Edits to a minibinder against a bacterial protein-tyrosine-phosphatase

The target was a bacterial protein-tyrosine-phosphatase with the sequence: MSGTTPGGVLFVCLGNICRSPLARAVLQHKASRRGVDHLLEVDSCGTGGWHAGDGADPRSVAVAARYGVELRHVARRFDPRSDPRRFGFIIAMDRSNIANLERAGLPPGRASLLRAFDPALAGAGPAGLEVPDPYYGGDDGFERVYAMIDTACDGLLDHVLRATRA

The starting binder had the sequence: QNPLLADGANAMSYENAVEFLRIKSNEDLQDFVDLARAEGEPELARAFARVAQPGLSDEERERHIREEAELLKRKGFKPPG

Folding the sequences together gives this model.
């Protein structure tokens, strides 16, 4: 039996209903289409707990469906006792998410910004690597967020697969 | 059709309002002040500004958080996702 351990990826945003569930669904979809989903364990969570138990935002479900991506979700809060041990790749949407993860006990340097994996953004500083929270905006915000996530997840998947094969 | 306010059923609990105000930095809350003003919600804007007030001790900030969380709940503030 192979000694390869599945790649653990945890997406993190604020409330775990808009951005991080969408990123999870997109990465999972890409892995399935490439026949490599068995090499991944993908989940998502929020730095705040006020939506725990809720499904994804209907606008995230709708934008995912527009691109053929199934999104099924139950929101939860980051668990600093277990999540860092389960997931080798902790992927945040913005710098505020990282700050809140560190405040919750995550060691500095353990979380990465999702858009750091977008090859078109090589050399950008952290301010240029954020996925903005679309929650209070209109549907165009969700379309733009989907596009940011989609492109970054191509790069992230390649990165995780390389690490898993090693 | 105010994006900052819940349309009924998912009103924020007091405890969730406290958590929201605690987790936000003063700079993040200033963005909410600006948004609340733009949406015609001066009471919410004042609440966010009072928590984001510079120079507060930790105890003063916590007291303001707890006082203003009552307003967020009463107004039906819709927490972000």

All structures, and all judgements of whether binding rose, fell or held, were computed rather than measured.

1. The first mutant carried E19D and I23S, and its predicted binding was reduced, so the starting binder remained the working design. In the binder's first helix, E19 had lain against target G48 and W50, hydrogen-bonded to the G49 backbone and formed a salt bridge with R77. The shorter aspartate kept only the salt bridge. Serine at binder position 23 gave up isoleucine's packing against target T47, W50 and N100, making a backbone hydrogen bond to N100 instead. Binder P80 also lost its packing against W50, so reduced coverage of this tryptophan was a plausible cause.

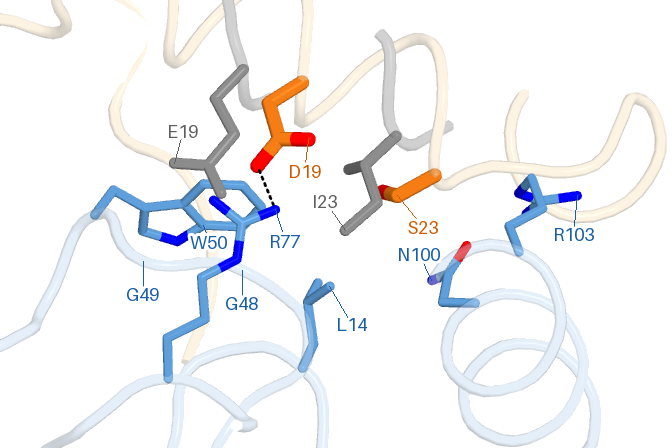
I23S and E19D near target G48, G49, W50, R77 and N100, with old side chains in gray, new ones in orange and target residues in blue. Each close-up shows one of several predicted models, with close polar atoms joined by dashes; some don't hold up in repeat predictions, and the text doesn't count them.

2. With M12V, F32Y and R46E, the modelled interface improved, and this mutant became the working design. Tyrosine at position 32, in the second helix, rested against target Y136 as phenylalanine had, preserving an aromatic pairing while adding a hydroxyl. Loop position 12 and third-helix position 46 had no lasting target contact before or after. The contacts did not explain the gain.

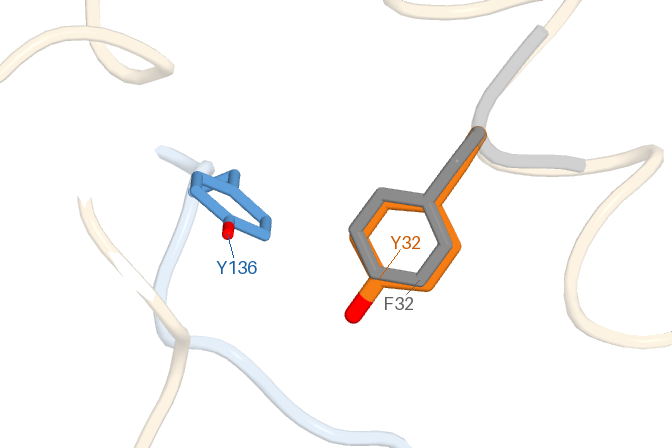
F32Y beside target Y136.

3. The pair L35P and G81A was inferior by the score and was discarded. Binder L35, in the second helix, had leaned on target Y136; proline lost that contact and may also have distorted the helix. The binder's terminal G81 had made backbone-to-backbone hydrogen bonds with target G15 and N16. Alanine touched I17, C18 and Y135 but lost the N16 bond, suggesting that even a methyl group disturbed the fit against this target loop.

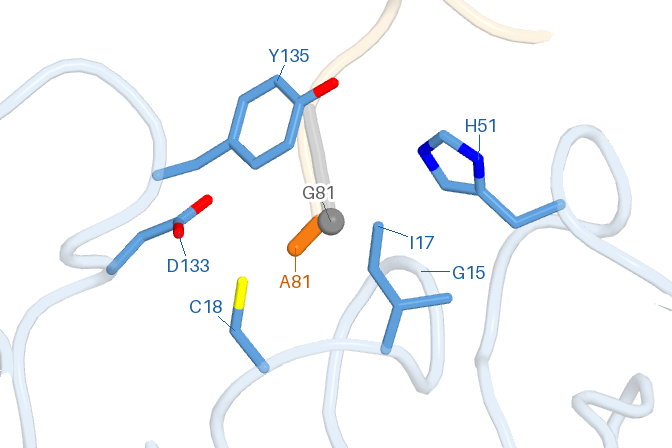
G81A among target G15, I17, C18 and Y135.

4. Combining Y32F, F77P and P79N greatly reduced predicted binding, and the edits were dropped. The complex could no longer be modelled reliably. In the binder's C-terminal tail, F77 had only grazed target Y136, whereas P79 had covered W50 and made backbone hydrogen bonds to H51 and Y135. Y32F merely restored the starting residue, so suspicion fell on the tail, whose shape may have been altered by removing one rigid proline and introducing another.

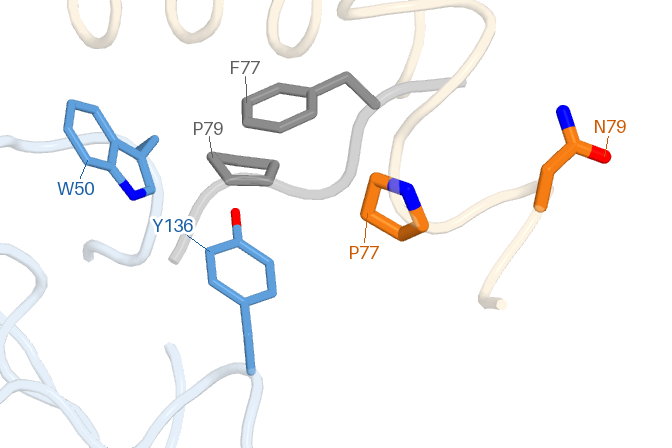
P79N and F77P near target W50 and Y136, with the mutant laid onto the earlier design's pose.

5. A mutant bearing P3V, E19T and P80M was far inferior by the score and was set aside. Its placement on the target was too uncertain to assign contacts. Previously, binder P3 had touched target Y136, and P80 had nestled among L14, W50, Y135 and Y136, with backbone hydrogen bonds to W50 and H51. Methionine lacks proline's compact ring, and threonine lacks the reach and charge of E19; either deficit could have mattered.

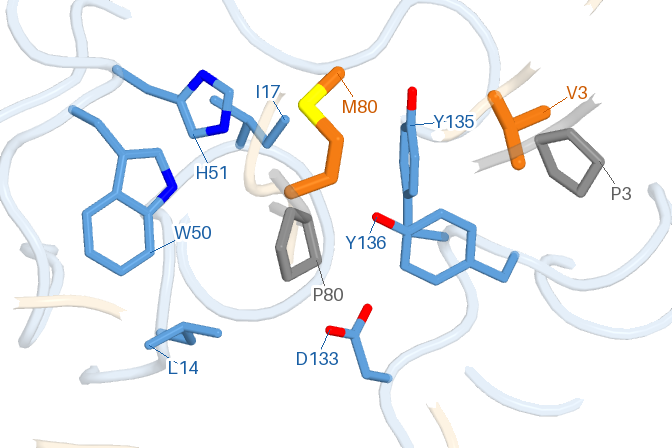
P80M and P3V with target L14, W50, H51, Y135 and Y136.

6. Under D28H and L35W, the modelled interface deteriorated sharply, and neither edit was kept. No dependable binding arrangement emerged. Both positions lay in the binder's second helix, where D28 had hydrogen-bonded to target S96 and L35 had met Y136. Replacing a small carboxylate with an imidazole may have broken that bond, while tryptophan may have crowded the tyrosine.

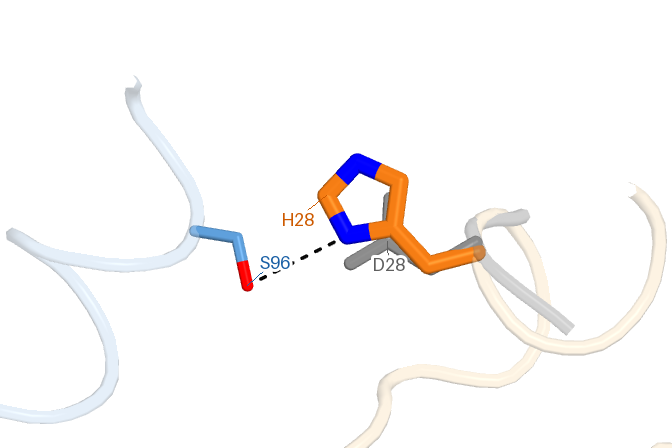
D28H beside target S96.

7. The loop edits K24Q and K78R greatly improved predicted binding, and both entered the working design. Arginine kept the positive charge at position 78 and, like lysine, lay along target Y135 with a backbone hydrogen bond to Y136. Glutamine at position 24 brushed target W50 as well as L14. Elsewhere, binder G81 gained a backbone hydrogen bond with target I17, while binder I23 lost its packing against T47 and N100. The tail may have seated better, perhaps because arginine's flat guanidinium suits an aromatic neighbour, but neither edit was tested alone.

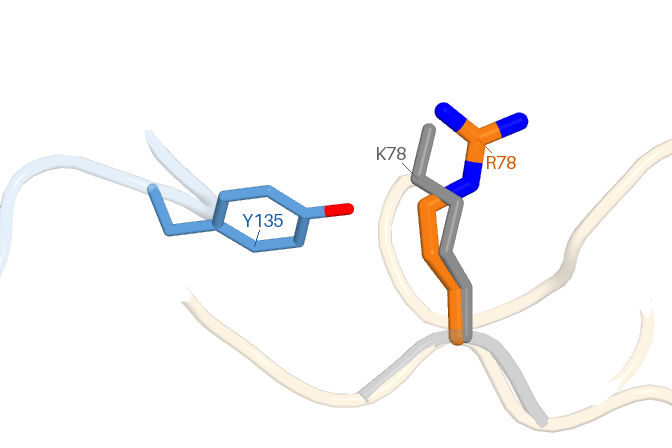
K78R beside target Y135.

8. The mutant with N2S, N10D and I23L was superior by the score and became the working design. Loop positions 2 and 10 made no persistent target contact in either form. Leucine at position 23 retained isoleucine's contacts with target L14 and W50 and its backbone hydrogen bond to N100, and added packing against N100. Branching farther from the backbone, it may have fitted this patch and its own helix better. The gain came despite binder P3 loosening from target Y136 and binder P79 losing its hydrogen bond to H51.

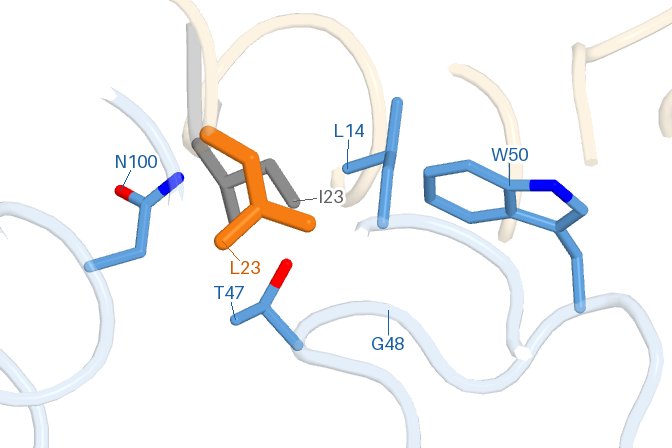
I23L among target L14, W50 and N100.

9. Predicted binding was much reduced by L35W, R78M and P80F, which were rejected. Binder W35 still reached target Y136, but M78 lost arginine's contacts with Y135 and Y136. Phenylalanine at position 80 touched only Y135, forfeiting proline's other packing and its backbone hydrogen bonds to W50 and H51. Binder G81 also lost its bonds with target N16 and I17. The tail appeared partly dislodged, plausibly because a large ring could not replace the compact proline.

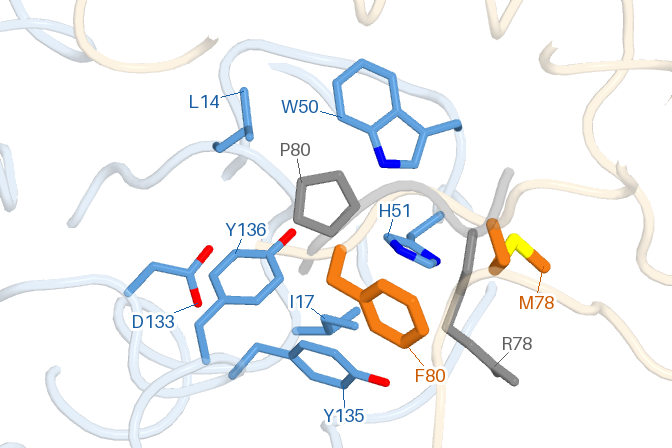
P80F and R78M with target W50, H51, Y135 and Y136.

10. After L4F, E19K and L35I, the modelled interface deteriorated greatly, and the working design stood. Lysine at position 19 lost glutamate's contacts and placed a positive charge near target R77, probably turning attraction into repulsion. Binder F4, in the N-terminal loop, met target Y136 as leucine had, but I35 scarcely reached it, and binder P80 lost its packing against W50. Gains elsewhere, including a salt bridge from binder E27 to target R95, did not compensate.

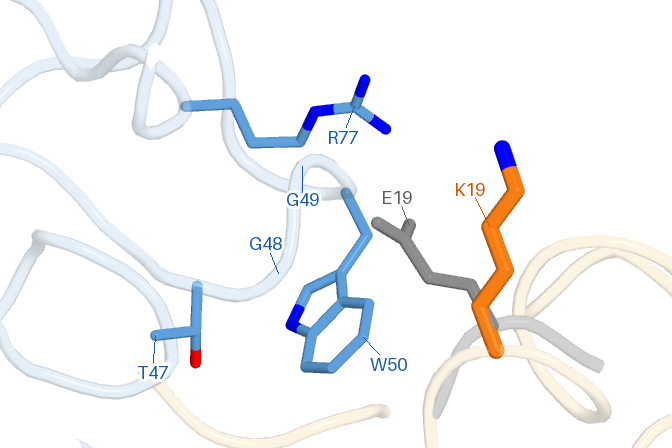
E19K near target G48, G49, W50 and R77.

11. Introducing Y14E, D28E and E39L reduced predicted binding, and none was retained. The longer glutamate at position 28 still hydrogen-bonded to target S96, and helical positions 14 and 39 made no stable target contact before or after. The contacts left the loss unexplained, although an effect on the binder's own fold was possible.

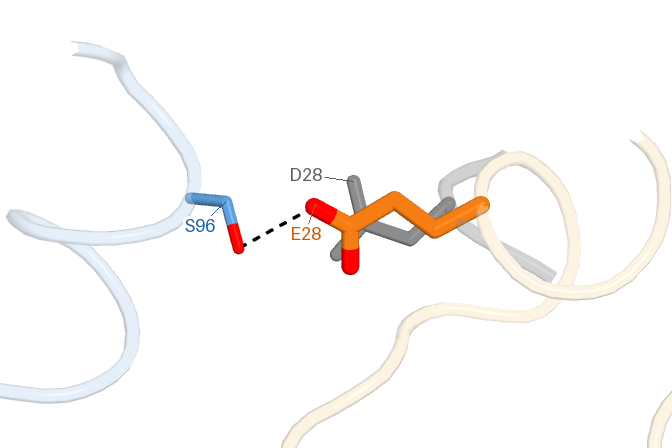
D28E beside target S96.

12. The combination of P3K, E19Q and L35A proved inferior by the score and was not adopted. Glutamine preserved glutamate's packing against target G48 and W50 and its hydrogen bond to G49 but, being neutral, lost the R77 salt bridge. Binder A35 was too short to reach target Y136, although binder K3 now rested against it. Shape alone seemed insufficient at position 19, though the lost leucine could equally have contributed.

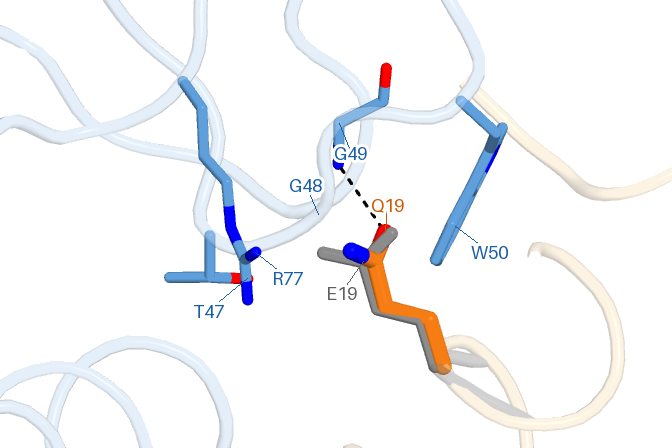
E19Q near target G48, G49, W50 and R77.

13. With L4F and E19F, predicted binding was strongly reduced, and the working design was kept. Binder F4 again preserved the contact with target Y136. Phenylalanine at position 19 lay against target G48, W50 and R77 but could supply neither the hydrogen bond nor the salt bridge. New hydrogen bonds from binder R78 and P79 to target Y135 and H51 did not offset the decline. Nonpolar bulk seemed a poor substitute for the carboxylate, although L4F, also present in mutant 10, could not be cleared.

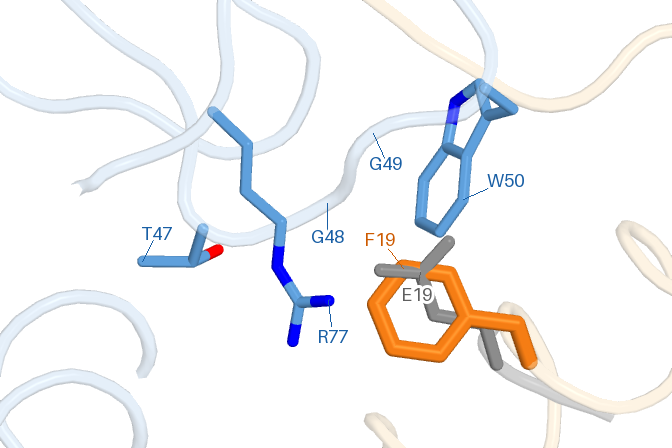
E19F near target G48, G49, W50 and R77.

14. The modelled interface deteriorated markedly with Q24L, Y32W and P79W, and this mutant was discarded. Binder L24 lost glutamine's faint contact with target L14. The tryptophans made more contact than their predecessors, binder W32 with target Y136 and binder W79 with H51 as well as W50. However, binder G81 lost its backbone hydrogen bond with target I17, suggesting that the added bulk or the missing proline had shifted the tail.

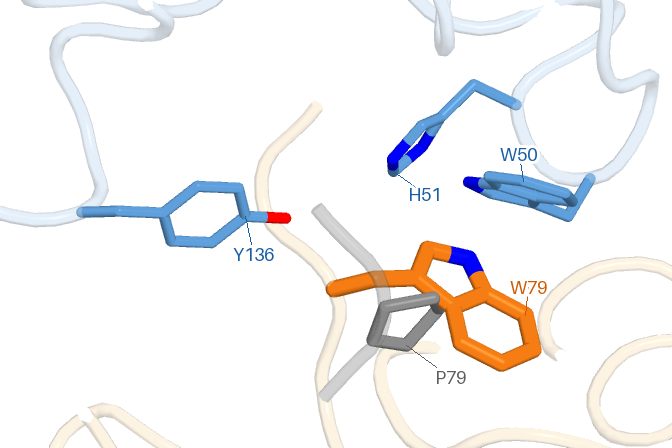
P79W near target W50, H51 and Y136.

15. The edits P3I, L23M and G81M gave a mutant far inferior by the score, and were not carried forward. Binder I3 settled against target Y136, and M23 extended leucine's contacts to T47 and G48. Methionine at position 81 pressed against target I17, C18, H51 and Y135 but lost the backbone hydrogen bonds with N16 and I17, and binder P80 no longer packed against W50. As with G81A, a terminal side chain appeared to gain packing at the expense of backbone bonding.

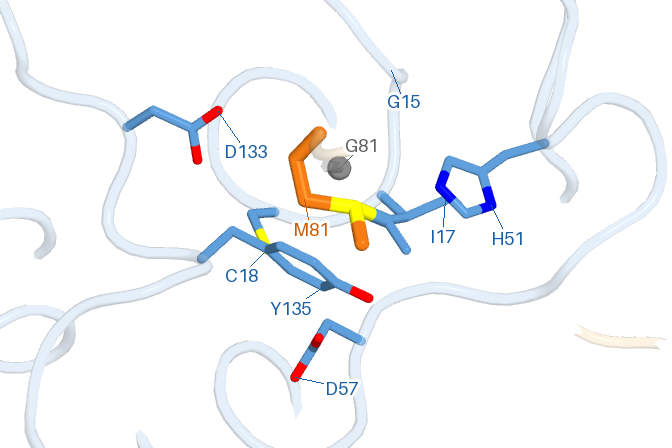
G81M among target G15, I17, C18, H51 and Y135.

The best design overall was mutant 8, which carried N2S, N10D, M12V, I23L, K24Q, F32Y, R46E and K78R. It was far superior to the start by the score, and its interface was modelled with confidence. Its sequence was: QSPLLADGADAVSYENAVEFLRLQSNEDLQDYVDLARAEGEPELAEAFARVAQPGLSDEERERHIREEAELLKRKGFRPPG

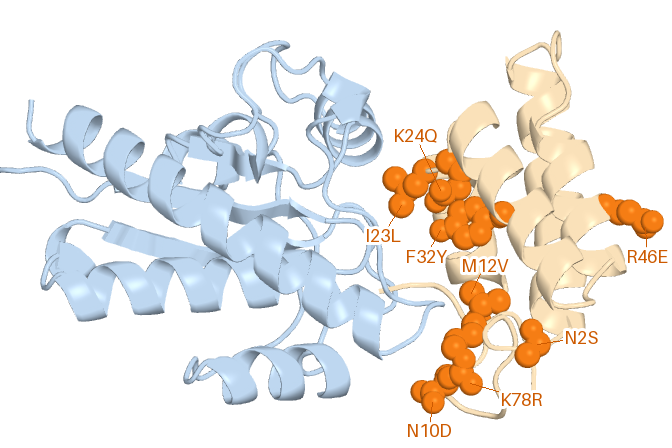
The whole final complex, with the target in pale blue, the binder in pale orange and side chains that differ from the start as orange spheres.

Because edits were always combined, the preferences at single positions remained inferences. The predictions favored a binder tail of R78, P79, P80 and G81: arginine along target Y135, compact prolines against W50, and a terminal glycine whose backbone bonded to G15, N16 and I17. In the first helix, they favored glutamate at position 19, with the length to reach target G49 and the charge to pair with R77, and leucine at position 23 against L14, W50 and N100. Binder N16 and F20 also covered target W50 but were never varied. Binder D28 supplied a small hydrogen-bonding partner for target S96, while L4 and L35 offered medium-sized aliphatic surfaces to Y136. The predictions disfavored mutants that shortened, neutralized or reversed the charge of E19, replaced L35 or either tail proline, or added a side chain at position 81, even when they gained new packing.